Q: The target is a bacterial glutaredoxin: MAKVEIYTRTTCPYCHAAKALLEEKGAEYVEYNIDEDPAKRDEMLARSEGRTTVPEIFINDKLIGGNDNLQELEAEGKLDGLLAE

The starting minibinder is: SREKVKERLRFIAENPDEAIPLLREFLKDVEESDEPKKFKEKHRKIFIKMIEVLEKGEVEFDEELIDLIMKDPIAQIMLTSFVKTLMKKLRER

This is the structural model for those sequences.
Amino acid sequence: MAKVEIYTRTTCPYCHAAKALLEEKGAEYVEYNIDEDPAKRDEMLARSEGRTTVPEIFINDKLIGGNDNLQELEAEGKLDGLLAE
Amino acid sequence: SREKVKERLRFIAENPDEAIPLLREFLKDVEESDEPKKFKEKHRKIFIKMIEVLEKGEVEFDEELIDLIMKDPIAQIMLTSFVKTLMKKLRER
Repeated sequence: MAKVEIYTRTTCPYCHAAKALLEEKGAEYVEYNIDEDPAKRDEMLARSEGRTTVPEIFINDKLIGGNDNLQELEAEGKLDGLLAE
Repeated sequence: SREKVKERLRFIAENPDEAIPLLREFLKDVEESDEPKKFKEKHRKIFIKMIEVLEKGEVEFDEELIDLIMKDPIAQIMLTSFVKTLMKKLRER
């Protein structure tokens, strides 16, 4: 099973959308709320390759990007394969 | 369901002092997100309309807004998440 990490903010509607898709797929994920944990905000920025927005999603330590990137992977039929690695 | 959407909207309208600032926070996060502009504009419109209704002291939302939410699974997630967050803020005050 893939290691899935998502950085979020409580008021981020698209963070909730990304989590809903992951849950629909039956994926387990670790959520880091960057408003509740400032160290996780710094961590997100350090590994995000210039991205500064939430949601920020990693699958097996590979930067996927945000909700639009995750939704596109699903639309292309690629998300199931990534989650199965 | 449409009835759940109406119930959630009514709950929000019953708590305007707490809901309006929170709606503005959700709106800011929509505006600052990396989503496609046309997609963000649709969701931005929903939050702005909710704020307008509450600022006028109204408790009813028109059927057009309800229809927009019903047709949009992401908007339904946003509404549910907003209500959960609002309920948490009400318990904390």

A: All structures and binding effects here, however plausible, are computed rather than measured.

Q: The first trial mutates the binder: E to I at position 25, F to Y at position 39 and I to V at position 74. The original residues touch target T11, Y14 and A17, respectively. What happens?

A: The modelled interface deteriorates. No reliable binding arrangement emerges, so the cause is unclear, and the starting design remains the current lead.

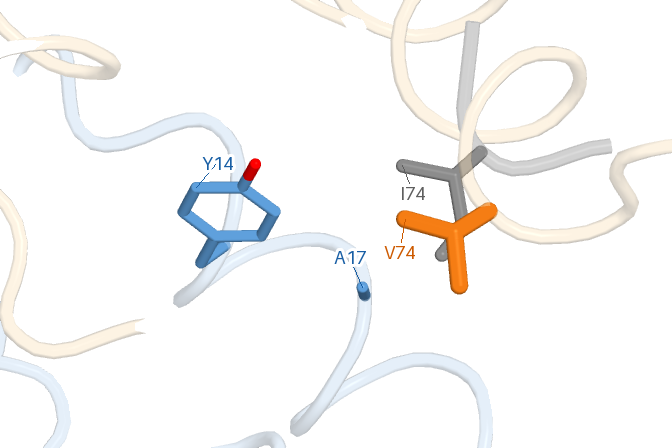
I to V at position 74 near target Y14 and A17, with the old side chain gray, the new orange and target residues blue. Here and below, any dashes link polar atoms that lie close in one sampled model; only those that persist from model to model count as bonds in the text.

Q: What about F to W at position 26 and I to A at position 74? Binder F26, in helix 2, rests against target T11 and P13.

A: The pair is predicted to be damaging, and the binder's placement becomes uncertain. Tryptophan may be too bulky, though its effect isn't isolated.

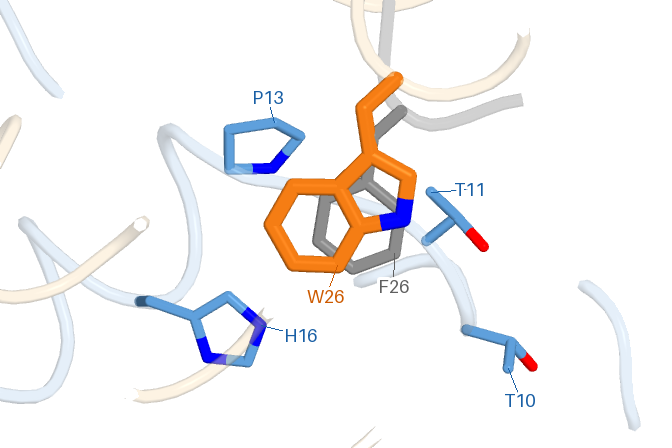
F to W at position 26, beside target T11 and P13.

Q: And F to Y at position 26 with D to R at position 29? Binder D29 makes a salt bridge with target R9 and hydrogen bonds to T11 and the C12 backbone.

A: The modelled interface deteriorates, with no dependable docking. Arginine plausibly repels target R9 and cannot accept aspartate's hydrogen bonds.

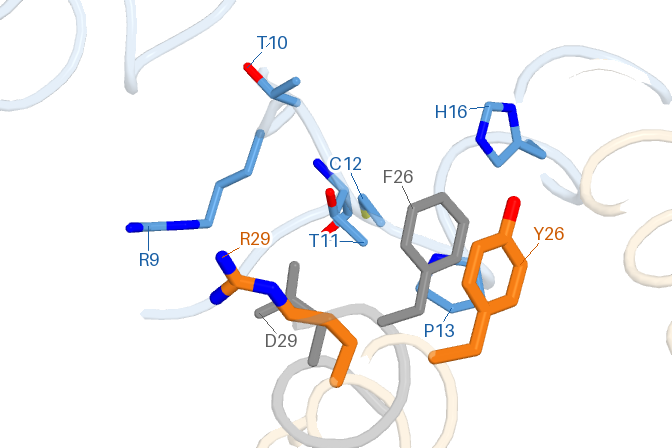
D to R at position 29 and F to Y at position 26, near target R9, T11 and P13.

Q: Suppose F to Y at position 26 accompanies I to N at position 74 and T to S at position 85, which grazes target T10?

A: That is predicted to be damaging. The complex is too uncertain to show why.

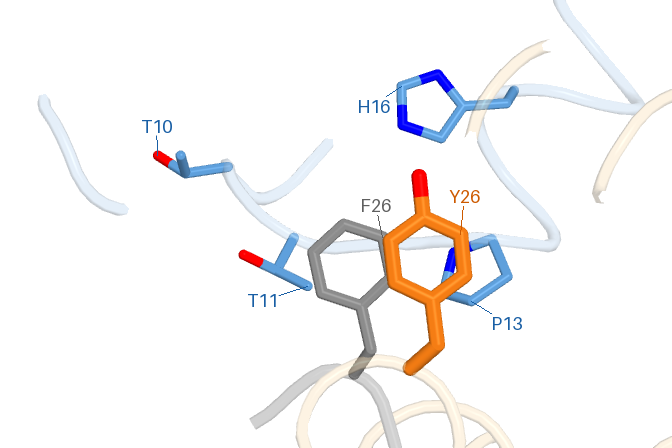
F to Y at position 26, beside target T11 and P13.

Q: In a binder loop, D34 bonds with target R51 and T53, while E35 touches target Y14, N67 and D68. What about D to H at position 34 and E to D at position 35?

A: The modelled interface deteriorates, without a trustworthy placement. The shorter aspartate might lack glutamate's reach.

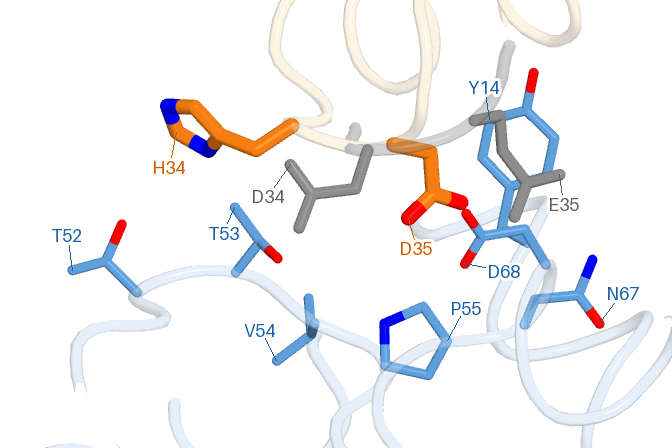
D to H at position 34 and E to D at position 35, near target T53, N67 and D68.

Q: Next come F to Y at position 26, S to T at position 33 and D to E at position 34. Binder S33 lies against target Y14.

A: Though conservative, these mutations are predicted to be damaging together. No clear binding geometry is available to explain it.

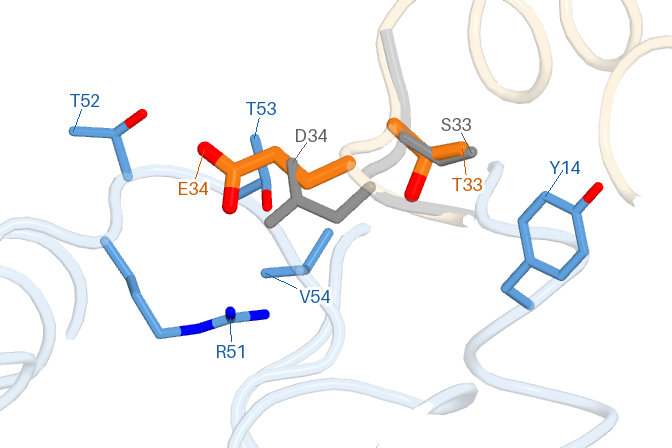
S to T at position 33 and D to E at position 34, near target Y14, R51 and T53.

Q: How about F to R at position 26, E to A at position 32 and E to Y at position 35? Binder E32 skims target T53.

A: The modelled interface deteriorates and docking is unresolved. A charge may suit target P13's nonpolar ring poorly.

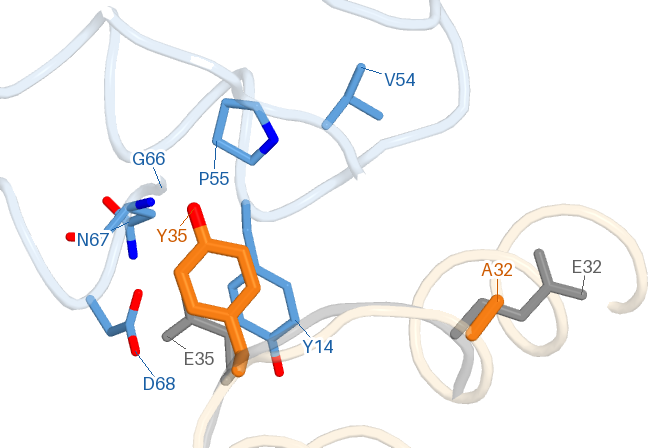
E to Y at position 35 and E to A at position 32, overlaid on the earlier pose near target Y14 and N67.

Q: And V to R at position 30, E to M at position 35 and K to M at position 88? Binder V30 meets target P13 and Y14; binder K88 has no consistent partner.

A: The prediction is damaging, again without a credible arrangement. Arginine could crowd the two rings that valine fits against.

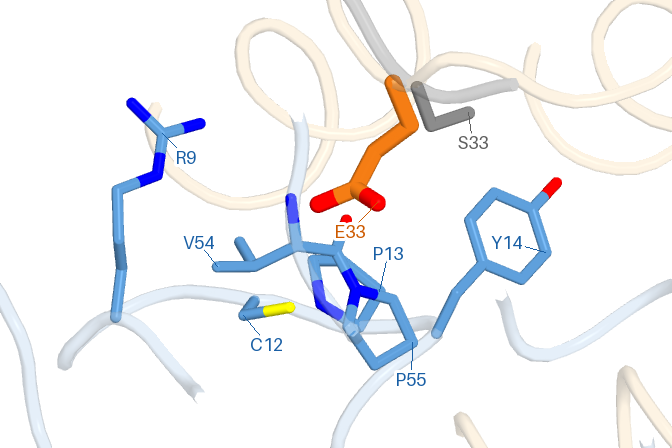
S to E at position 33, near target P13 and Y14.

Q: That pairing of positions leaves me unsure of the order. Where does S to E at position 33 with M to I at position 78 fit? Binder S33 touches target Y14, and binder M78 touches target P13 and Y14.

A: That trial comes just before the one with arginine at position 30, also from the starting design. The modelled interface deteriorates, leaving placement uncertain. Branched isoleucine may fit less well than flexible methionine, but glutamate could also be responsible.

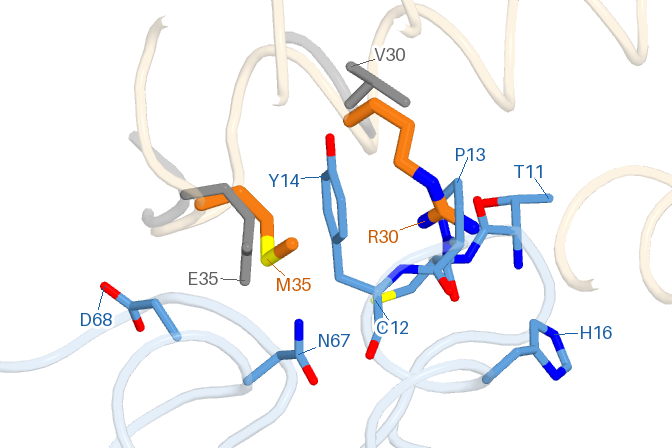
V to R at position 30 and E to M at position 35, overlaid on the earlier pose near target P13, Y14 and N67.

Q: What of D to G at position 34 with I to V at position 77, where helix 5 meets target H16 and A20?

A: The modelled interface improves, making this the current lead. Binder V77 keeps both contacts, while G34 loses the salt bridge to target R51 and only brushes T53. Binder F39 gains a backbone hydrogen bond to target Y14, and binder S81 loses its hydrogen bond to target H16. Glycine may let the loop relax, but neither mutation is isolated.

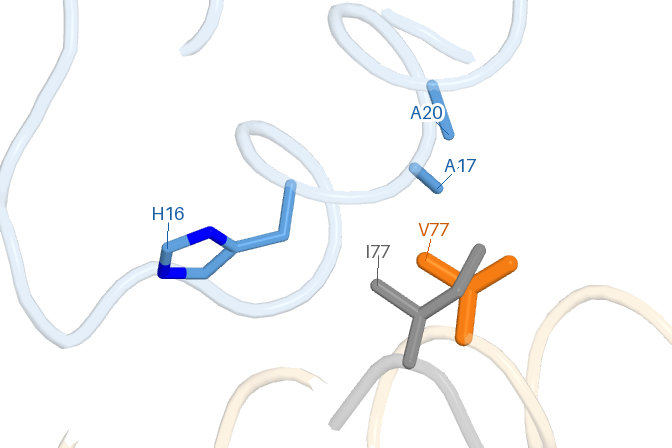
I to V at position 77, beside target H16, A17 and A20.

Q: Then L to Y at position 22 and K to R at position 40? The old residues lightly touch target T11 and Y14, respectively.

A: They are predicted to be damaging. Binder Y22 has no lasting contact and R40 adds none. Binder E25 and F47 lose target T11 and P13, respectively, suggesting that the larger side chains disturb nearby packing.

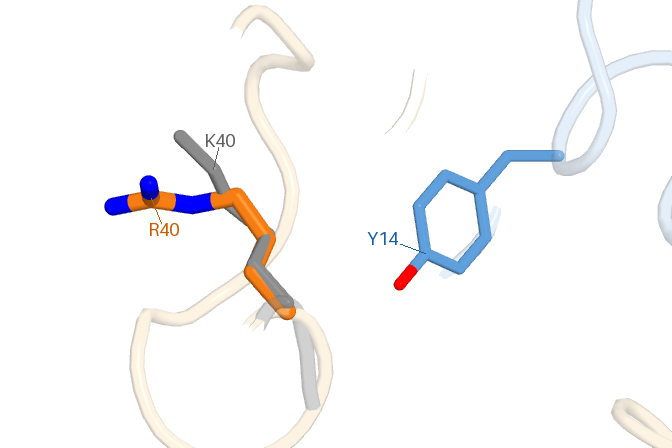
K to R at position 40, near target Y14.

Q: And E to A at position 25, against target T11, with T to L at position 85, just reaching target T10?

A: The modelled interface improves greatly, and both mutations join the current lead. Binder A25 still meets target T11, and binder L85 settles against target T10. Binder I74 gains target Q71, while binder V77 loses target H16. Leucine plausibly covers threonine's methyl group and alanine favors a helix, so either could contribute.

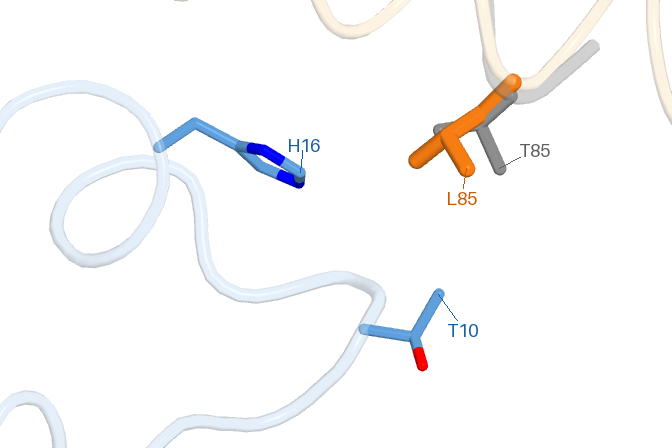
T to L at position 85, near target T10 and H16.

Q: What about F to M at position 26, K to V at position 40 and E to P at position 58, a loop site without regular target contact?

A: The modelled interface deteriorates. Binder M26 retains target T11 and P13, and binder V40 grazes target Y14, but binder E32 loses a salt bridge to target R9. Methionine may offer less support than a rigid ring.

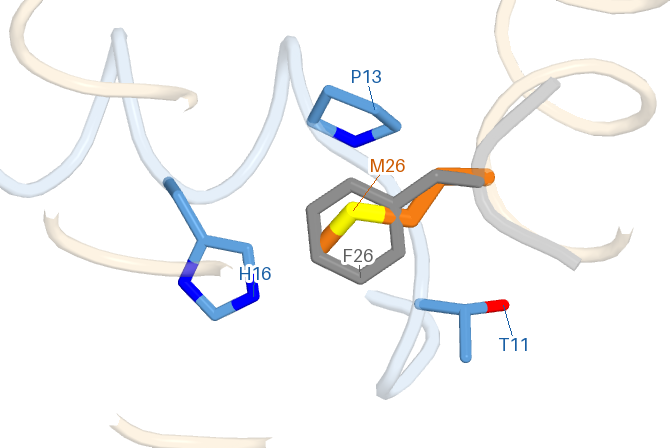
F to M at position 26, beside target T11 and P13.

Q: Suppose F to M at position 26 comes instead with E to S at position 92, which has no stable target partner?

A: This too is predicted to be damaging. Binder M26 keeps its contacts, but the same salt bridge goes, and binder L85 leaves target T10. The repetition casts suspicion on methionine without isolating it.

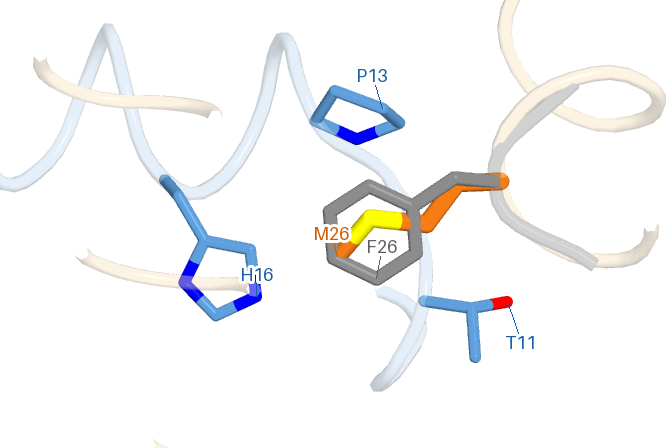
F to M at position 26, near target T11, P13 and H16.

Q: How about D to S at position 29, G to D at position 34 and L to T at position 85? These replace the binder's aspartate at target R9, glycine near T53 and leucine against T10.

A: The modelled interface deteriorates sharply. Binder S29 bonds to target T11's backbone and touches P13, but loses R9 and C12. Binder D34 regains its hydrogen bond to target T53, while binder T85 loses target T10. Contacts from binder E32, F39 and F47 also go. Losing the charge at position 29 probably matters, though two earlier mutations are also reversed.

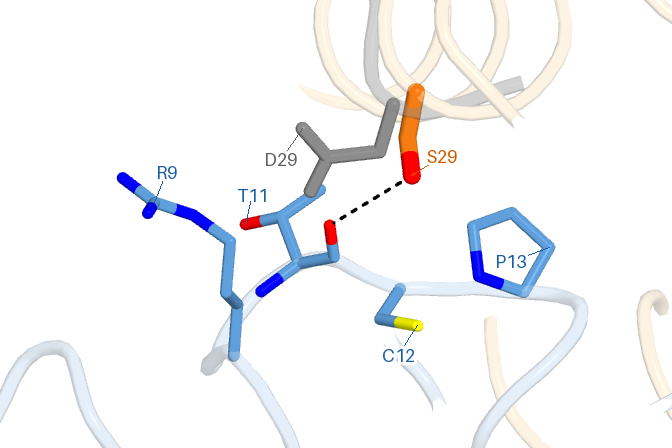
D to S at position 29, near target R9, T11 and C12.

Q: And L to S at position 22, V to I at position 30 and P to R at position 36? Binder P36 rests on target D68.

A: The set is predicted to be severely damaging. Binder R36 gains salt bridges to target D68 and E72, and binder I30 keeps target P13 and Y14. However, binder S22, A25 and F26 lose target T11, and binder D29 loses its salt bridge to target R9. Helix 2 may shift, costing more than the new charge pairs provide.

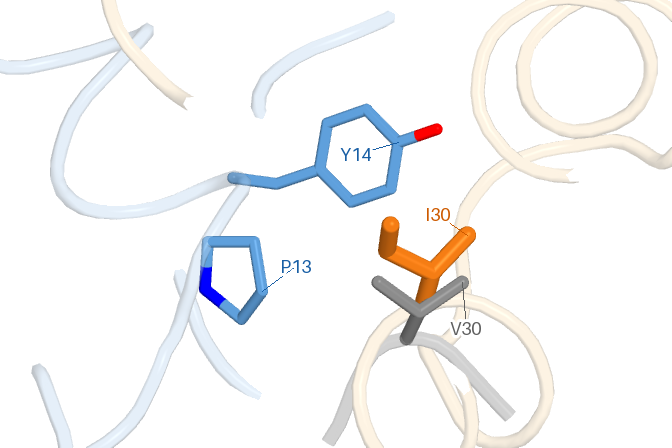
V to I at position 30, beside target P13 and Y14.

Q: What about F to S at position 39, I to N at position 74 and E to S at position 92? Binder F39 has its backbone bond to target Y14, and binder I74 touches target Q71.

A: Together they are predicted to be advantageous and enter the current lead. Binder N74 hydrogen-bonds to target Q71, binder S39 only brushes target Y14, and binder S92 stays unengaged. Pairing two amides may help, though the credit can't be separated.

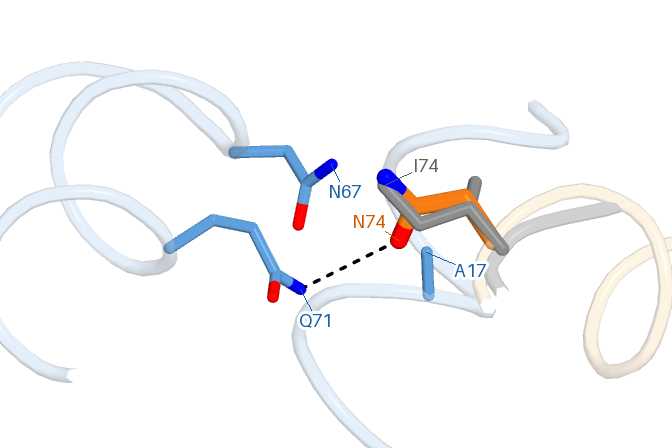
I to N at position 74, near target A17, N67 and Q71.

Q: Which design is best overall?

A: This one, predicted to be far better than the start. It carries A25, G34, S39, N74, V77, L85 and S92: SREKVKERLRFIAENPDEAIPLLRAFLKDVEESGEPKKSKEKHRKIFIKMIEVLEKGEVEFDEELIDLIMKDPNAQVMLTSFVKLLMKKLRSR

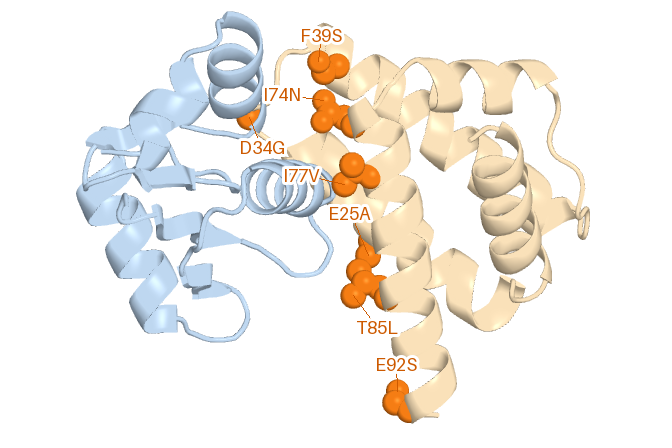
The final complex, with the target pale blue, the binder pale orange and mutated side chains as orange spheres.

Q: What does this target want from a binder?

A: The predictions favor aspartate at binder position 29 for target R9, T11 and C12. They favor nonpolar binder F26, V30, F47 and M78 around target P13, with binder S33, E35 and H43 against target Y14. Among mutations that succeed in groups, they favor small residues at 25, 34 and 39, valine at 77, leucine at 85 for target T10, and asparagine at 74 for target Q71. They argue against replacing binder F26, D29, V30 or E35, although those mutations never appear alone, and against gaining peripheral salt bridges at the expense of helix 2's contacts.